# Reading a nanobody interface with a DUF192 protein

The target is a DUF192 domain-containing protein from Methanohalophilus: MLLKVNGKMIARDVEMADNLLKRTRGLMFRMNILQDYAMFFSINKPCRFSIHMLFVPFFLDVFFLDSNYRITQIESLRPWLGFTRAKYATRYMVEMPAGSVEKFGLEVGQKMSLENTHS

The binder is a nanobody with this starting sequence: EVQLLESGGGEVQPGGSLRLSCAASGFTFSDYPMSWYRQAPGKQREWVSTILTDGTTYYAESVKGRFTISRDNAKNTLYLQMSSLRAEDTAVYYCAKGAIALFVLMIWDDSWGQGTLVTVKP

Structure prediction before any mutation:
């Protein structure tokens, strides 16, 4: 599955999560070196929430999206101390490696799209 | 509906101790990580401590060695044992039910307690 913005691929390894449960320890050790990775979280009903960086020794770029996959908020969170609140009701949250914002020129208002790699 | 009720706050001298409790209902308490946050007047709410479902604990650097988070799943109760209290610990303390989203702890706006005030007097 590919994640794109403005027709440009920004992640090849997209993992979907629609249940917010449980196991993080093994994933943390594997995820600190990925370049083309994104974790895409679906939130059943759009809502506001807070997030706090735990369990990782690295920075993370986090994107809040509305129901139309538009970026409404971008946060670059530092290890252990990163904390922020969604400004708007949020339908999707995307976690990407630190530096993704700069690498791909990502901005509030852009629309993300998910494409099946077996087209 | 999630209900979280903090108690045990009060006034204490520097160097003193308090134990906070948070009674939880409306969800399966043992299935969720639980956290303490605090907010001093005019400041942003800040993270204090988290306890996971497997008992693993994490602490903000400012409270390590002084605070101990614990949970009693049979009583649906979260605790924060505070010792060696300082004036900078004066804040309203909030209990929060969270969920793990890979690298972050998520806390919905309706998953906070109402808070209990801790005042450390000079």
């Amino acid at each position: 599955m590919l994640l794109k913005v403005n027709g440009k691929m920004i992640a090849r390894d997209v993992e979907m999560a629609d249940n917010l449960l449980k196991r993080t320890r093994g994933l943390m050790f594997r995820m600190n070196i990925l370049q083309d990775y994104a974790m895409f979280f679906s939130i059943n009903k759009p809502c506001r929430f807070s997030i706090h960086m735990l369990f990782v020794p690295f920075f993370l770029d986090v994107f809040f999206l509305d129901s139309n996959y538009r970026i409404t908020q971008i946060e670059s969170l530092r290890p252990w101390l990163g904390f922020t609140r969604a400004k708007y009701a949020t339908r999707y949250m995307v976690e990407m490696p630190a530096g993704s914002v700069e690498k791909f020129g990502l901005e509030v208002g852009q629309k993300m799209s998910l494409e099946n790699t077996h087209s | 509906e999630v209900q979280l009720l903090e108690s045990g706050g009060g006034e204490v001298q520097p160097g003193g101790s308090l134990r906070l409790s948070c009674a939880a209902s409306g969800f399966t308490f043992s299935d969720y990580p639980m956290s303490w946050y605090r907010q001093a007047p005019g400041k942003q709410r800040e993270w204090v401590s988290t306890i996971l479902t497997d008992g693993t604990t994490y602490y903000a650097e400012s409270v390590k060695g002084r605070f101990t988070i614990s949970r009693d799943n049979a009583k649906n109760t979260l605790y924060l044992q505070m010792s060696s209290l300082r004036a900078e610990d004066t804040a309203v303390y909030y209990c929060a039910k969270g969920a793990i989203a890979l690298f972050v702890l998520m806390i919905w706006d309706d998953s906070w307690g109402q808070g209990t005030l801790v005042t450390v007097k000079p």

The target site includes a strand running through F49, S50, I51 and H52, nearby hydrophobic residues such as M39, F41, I43 and M93, and a helix bearing L27 and M28. Its charged residues include R25, R30, R48, R85 and E95. The starting nanobody lays its CDR3 loop along that strand, with further contacts from CDR2 and the framework.

Residues are numbered sequentially along each chain, without an antibody numbering scheme. Every structure and outcome here comes from computation, and none from a binding measurement.

## D109K

What happens when a negative charge near the end of CDR3 turns positive?

Result: Predicted affinity falls. Binder D109 forms a salt bridge with target R85 and lies against target R48, sharing a backbone hydrogen bond with it. The lysine design has no reliable pose, but repulsion from these arginines is a reasonable inference. The starting design remains the current lead.

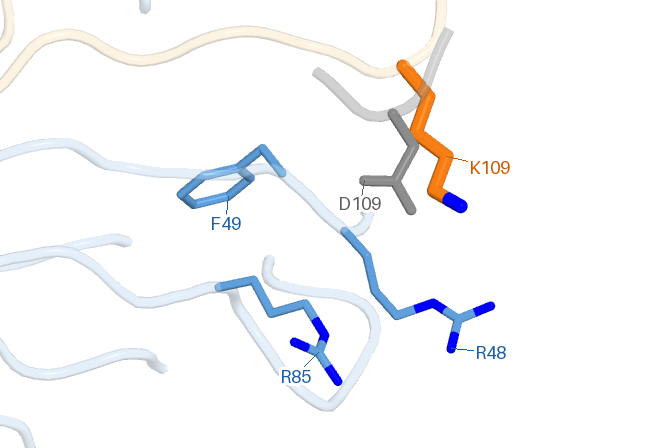
D109K near target R48, F49 and R85, with the old side chain gray, the new one orange and target residues blue. Here and below, any dashes link polar atoms that lie close in one sampled model; some don't hold up in repeat predictions, and the text doesn't count them.

## L105S and I107T

Can small hydroxyl side chains stand in for two hydrophobic ones in CDR3?

Result: This design comes out far behind in the prediction. Binder L105 and I107 make backbone hydrogen bonds with target H52 and S50, respectively, and L105 also touches target L54. Serine and threonine could make the same backbone bonds, yet no dependable complex emerges, suggesting that at least one original side chain supports the pairing.

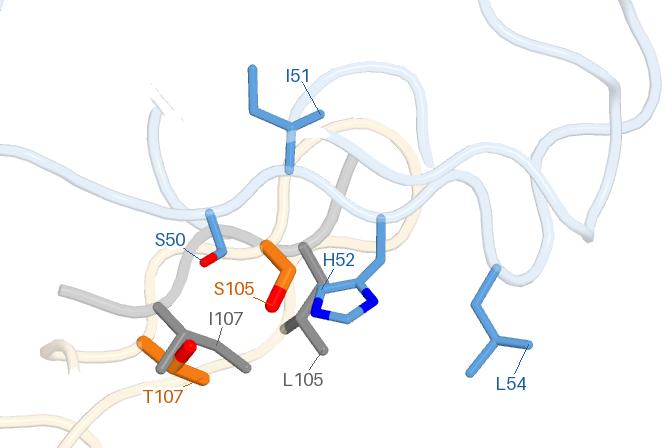
L105S and I107T beside target S50, I51, H52 and L54.

## T56I and I107E

What if CDR2 gains an isoleucine while CDR3 gains a glutamate?

Result: The pair is far inferior by the score. Binder T56 has no consistent target contact, whereas I107 pairs with the backbone of target S50. Glutamate favors strand geometry less than isoleucine does, which may matter, but the new pose is uncertain and neither replacement is tested alone.

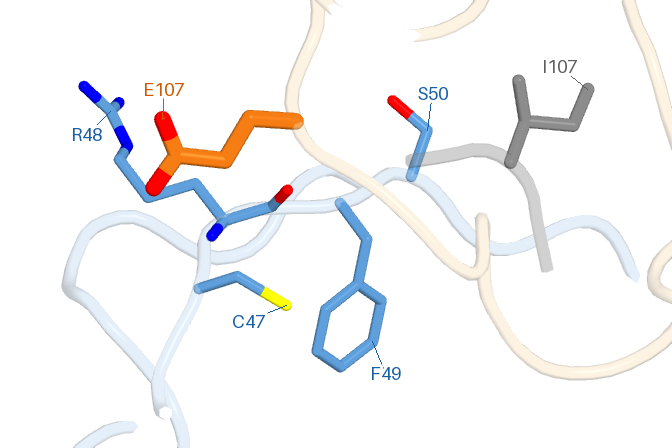
I107E, overlaid on the earlier pose, near target C47, R48, F49 and S50.

## I100N and F103N

How does CDR3 fare with asparagines in place of an isoleucine and a phenylalanine?

Result: Predicted affinity falls sharply. Binder I100 touches target T24, while F103 nestles among target L27, M28, V56, F58 and L60. A small polar amide seems poorly suited to that oily patch, although either replacement could contribute, and the new design cannot be placed with confidence.

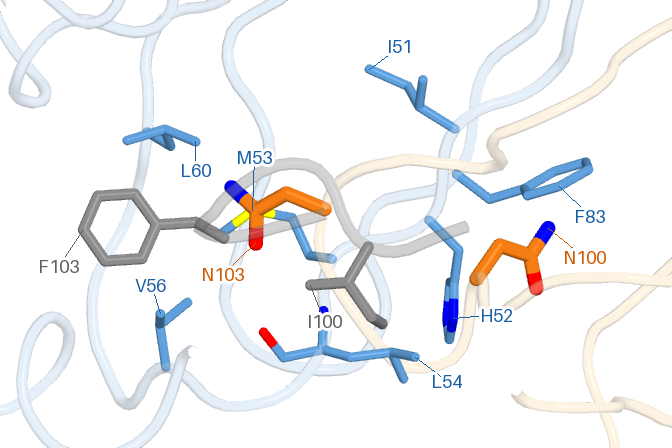
F103N and I100N, overlaid on the earlier pose, with target residues including M53, L54, V56 and L60.

## T50Y

What does a large aromatic ring do at the start of CDR2?

Result: It comes out behind in the prediction. Binder T50 makes no lasting target contact in the current lead, and the tyrosine design has no trustworthy pose. Crowding is possible, but the contacts do not explain the loss.

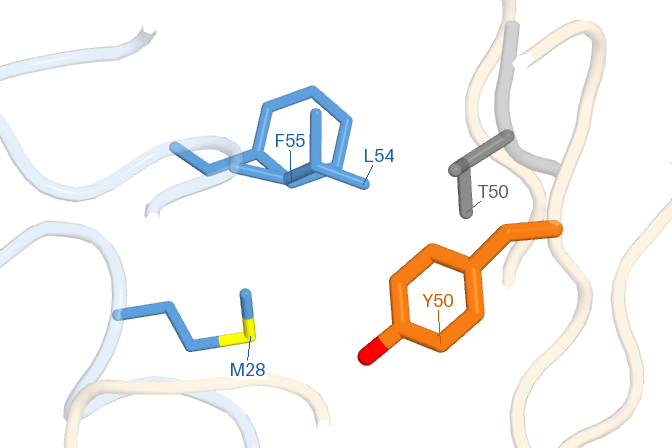
T50Y near target M28, L54 and F55.

## M106S

Suppose the CDR3 methionine shrinks to serine: what follows?

Result: The design is far inferior by the score. Binder M106 reaches into a hydrophobic cluster formed by target L20, I43, F49, I51 and M93. Serine is probably too short and polar to fill that space, and the model finds no convincing arrangement for it.

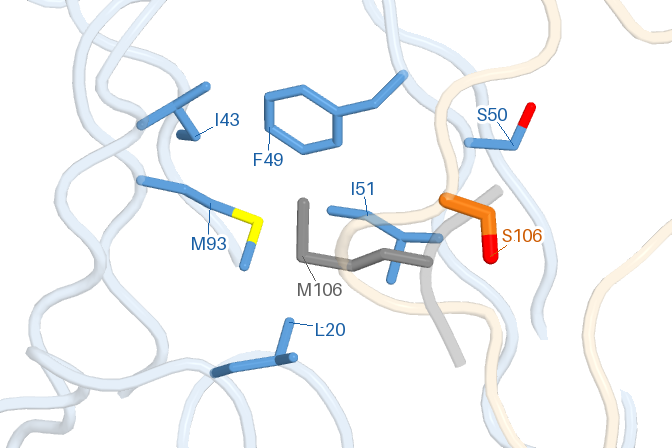
M106S among target L20, I43, F49, I51 and M93.

## L102G

What comes of removing a CDR3 leucine side chain altogether?

Result: Predicted affinity rises, and this design becomes the current lead. Binder L102 rests on target L27 and M39, whereas glycine only grazes target M39, F41 and E95. The neighbors adjust too. Binder F103 gains target Y37 but gives up target V56 and its backbone hydrogen bond with target L54, while binder V104 leaves target M53. Glycine's small size and flexibility may let the loop settle more comfortably.

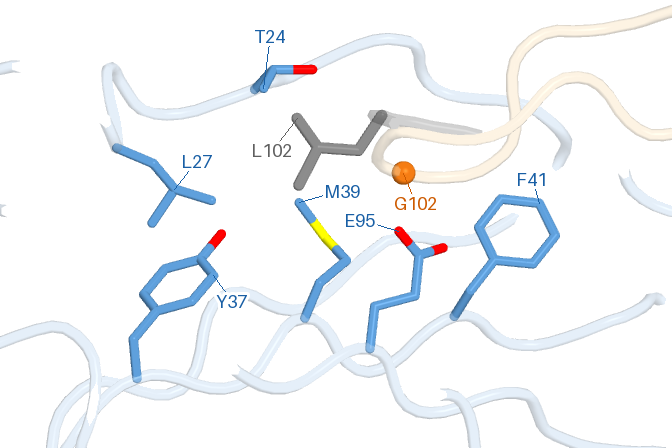
L102G near target L27, Y37, M39, F41 and E95.

## G102M and D109E

How does the design respond to methionine at that glycine and a longer acid at position 109?

Result: It comes out well behind in the prediction. Binder M102 meets target E15, R30 and M39, but F103 loses its backbone hydrogen bond to target E95. Binder E109 keeps the backbone bond with target R48, while its salt bridge moves from target R85 to R48. Either disturbance could outweigh the added packing.

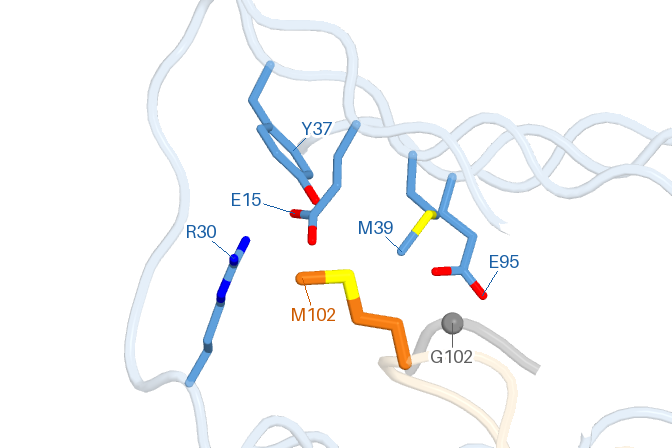
G102M near target E15, R30, Y37, M39 and E95.

## T50S and D109Y

What about serine in CDR2 together with tyrosine near the end of CDR3?

Result: Predicted affinity falls steeply. In the current lead, binder T50 touches target L54, and D109 engages target R48 and R85. Tyrosine lacks the charge for a salt bridge with R85, but with no reliable pose, this design alone cannot assign the cause.

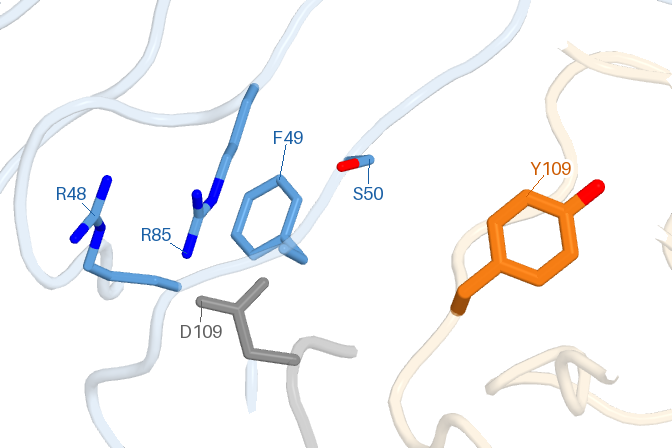
D109Y, overlaid on the earlier pose, near target R48, F49, S50 and R85.

## L105R

Can arginine take the place of leucine in the middle of CDR3?

Result: The replacement is far inferior by the score. Binder L105 pairs with target H52 through the backbone, and the arginine design has no well-defined pose. A long, charged side chain may unsettle that pairing or sit poorly near hydrophobic target L54 and F55.

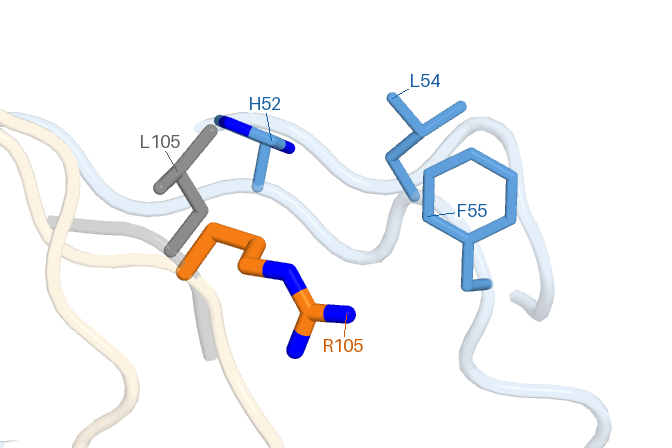
L105R beside target H52, L54 and F55.

## T50S

What does the CDR2 serine do by itself?

Result: The prediction is essentially level, and the current lead keeps threonine. Serine only brushes target L54 and F55, where threonine rests against L54, and binder framework Y37 loses contact with target F83. These contacts appear to matter little, which points to D109Y as the likely cause of the earlier pair's decline.

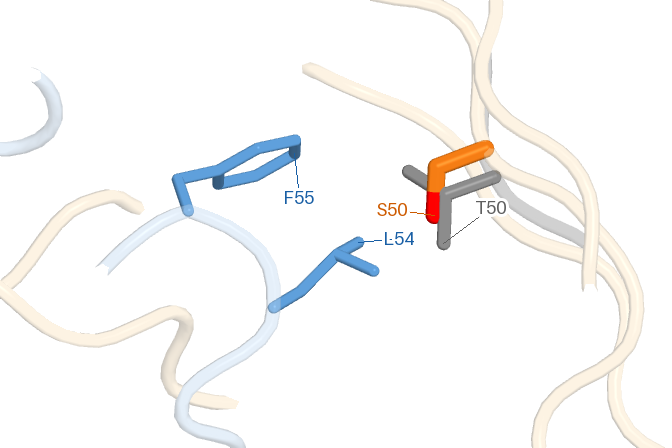
T50S near target L54 and F55.

## A99L and I100Y

What happens when two neighboring residues early in CDR3 both grow?

Result: The design comes out ahead in the prediction, and both replacements join L102G in the current lead. Binder position 99 shifts from target L20 to N19. Position 100 leaves target F55 and, as tyrosine, lies along target R23, T24, R25 and G26, a polar stretch that may suit a ring bearing a hydroxyl. Binder V104 also gains a backbone hydrogen bond to target E95, and binder W108 reaches target I43. The credit belongs to the pair.

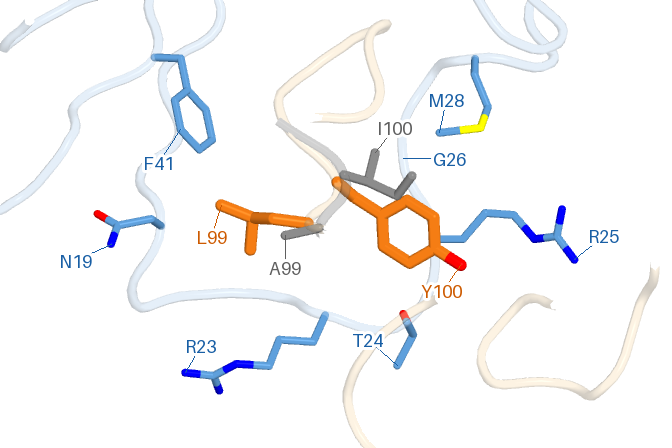
A99L and I100Y with target residues including N19, R23, T24, R25 and G26.

## W108P

How does CDR3 take a change from bulky tryptophan to compact proline?

Result: The design is superior by the score, so W108P is carried into the current lead. Binder W108 lies against target N19, I43, C47 and F49, while proline only skims target C47, R48 and F49. Binder L99 gains target F41, and V104 stops packing against target E95 but keeps its hydrogen bond. Proline may hold the loop in a suitable shape or leave more room for L99.

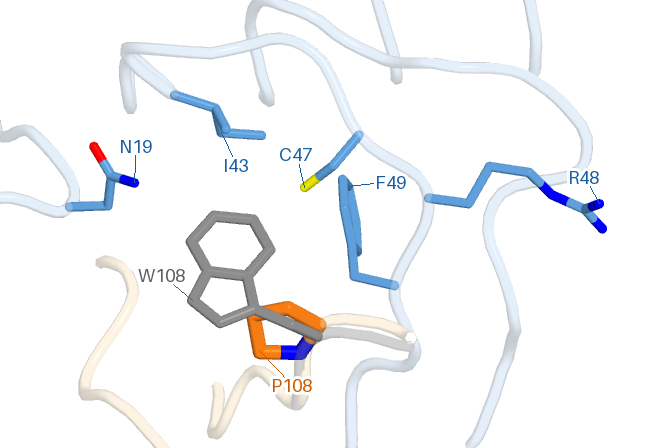
W108P near target N19, I43, C47, R48 and F49.

## G102R

What if the glycine at CDR3 position 102 becomes arginine?

Result: Predicted affinity falls a long way. Glycine lightly touches target L27, M28, M39, F41 and E95. Arginine presses on target M39 and forms a salt bridge with E15 and a backbone hydrogen bond to E95, but it also approaches the positive target R30. Binder L99 loses target F41. Repulsion and bulk plausibly cost more than the new bonds return.

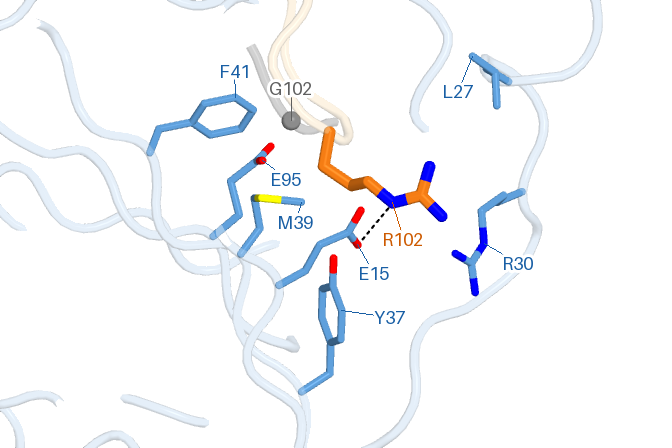
G102R with target residues including E15, R30, M39 and E95.

## Y100H and V104K

How do histidine and lysine compare with tyrosine and valine in CDR3?

Result: They come out far behind in the prediction. Binder Y100 contacts target R23 and M28 in the current lead, whereas histidine finds no steady partner. Binder K104 forms a salt bridge with target E95 and still touches M93, but lacks valine's contact with target I51 and its backbone bond to E95. Binder L99 and M106 lose target F41 and M93, respectively. The salt bridge apparently cannot offset these losses, though the share of each replacement is unknown.

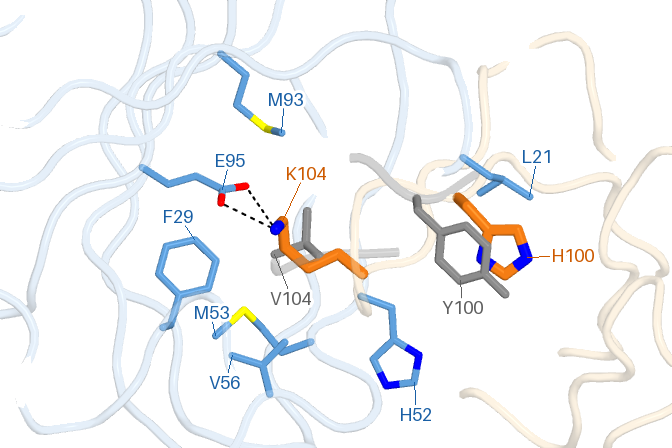
V104K and Y100H with target residues including H52, M53, M93 and E95.

## D31W and A101M

What do larger hydrophobic side chains bring to CDR1 and CDR3?

Result: This design is inferior by the score. Binder D31 forms salt bridges with target K22 and R23, while tryptophan makes no persistent contact. Binder M101 keeps alanine's contact with target F41 and adds I43 and M93, yet binder L99 loses F41 and V104 loses M93. Binder F103 trades target Y37 for V56. Lost charge pairing, competition for the same surface, or both may be responsible.

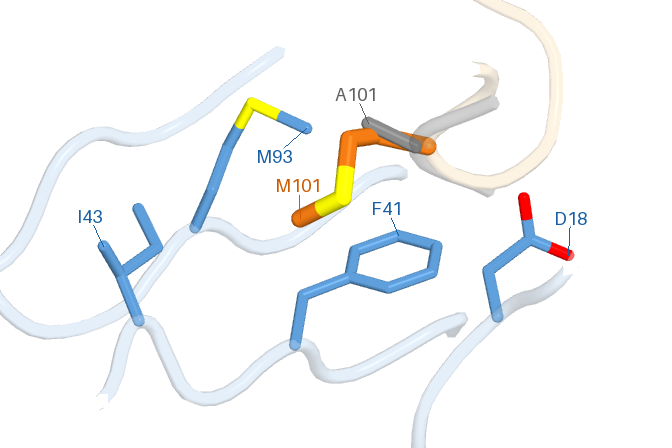
A101M near target D18, F41, I43 and M93.

## L99F

How does an aromatic ring compare with leucine early in CDR3?

Result: Predicted affinity falls. Binder L99 touches both target N19 and F41, but phenylalanine retains only F41, while binder V104 gains packing against target E95. Leucine's branched shape may fit this spot better than a flat ring.

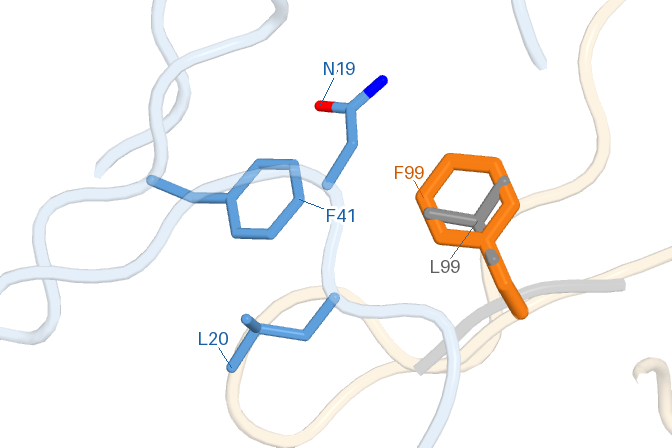
L99F near target N19, L20 and F41.

## L105K and I107N

What follows when lysine and asparagine replace leucine and isoleucine in CDR3?

Result: The design comes out far behind in the prediction. Binder L105 and I107 pair with the backbone of target H52 and S50, and the new design has no credible pose. As with the earlier polar replacements here, the loss suggests that side chains help position the backbone.

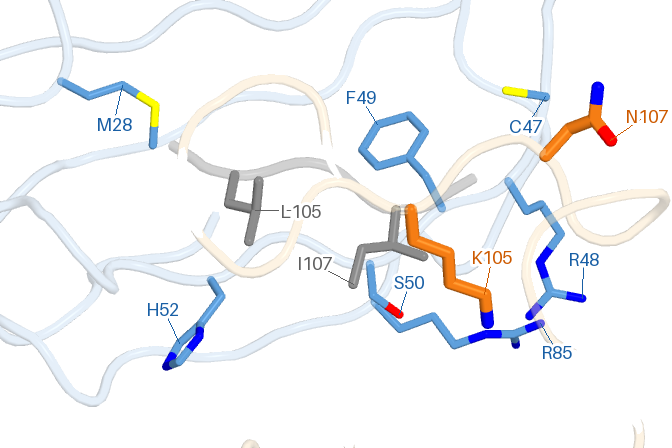
L105K and I107N, overlaid on the earlier pose, with target residues including R48, S50, H52 and R85.

## What this target wants from a binder

The best design of the series carries A99L, I100Y, L102G and W108P: EVQLLESGGGEVQPGGSLRLSCAASGFTFSDYPMSWYRQAPGKQREWVSTILTDGTTYYAESVKGRFTISRDNAKNTLYLQMSSLRAEDTAVYYCAKGLYAGFVLMIPDDSWGQGTLVTVKP

It comes out far ahead of the start in the prediction, with a confidently modelled interface.

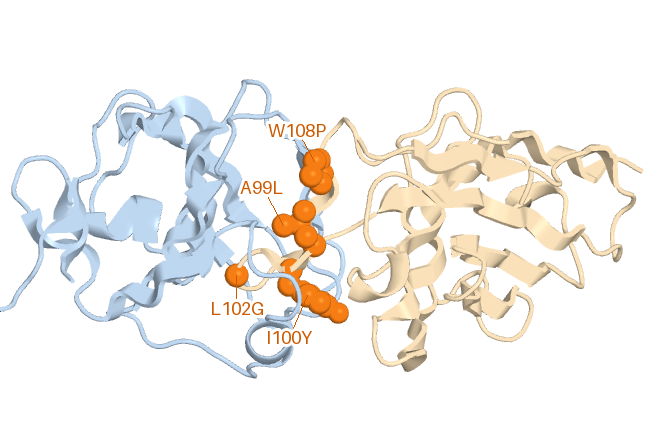
The whole final complex, with the target pale blue, the binder pale orange and the side chains that differ from the start as orange spheres.

The predictions favor a CDR3 that pairs with the target backbone, with binder L105, I107 and D109 bonded to target H52, S50 and R48. Hydrophobic residues are preferred at 105 and apparently at 107, which is never changed alone. Aspartate, bridging to target R85, fares best among the residues tried at 109.

Beside this pairing, the favored designs fill hydrophobic patches with binder M106, F103 and V104, and bond the backbones of the latter two to target E95. The evidence is most direct for M106. Binder L99 and Y100 help as a pair, and acidic D31 complements target K22 and R23, though it is not tested separately.

The predictions also favor compact residues in places: glycine at binder position 102, proline at 108, and threonine or serine at 50. They disfavor bulk at those positions, phenylalanine at 99, polar replacements for the loop's hydrophobic residues, and positive charge near target R30 or R85. An added contact or salt bridge is best judged together with whatever it displaces.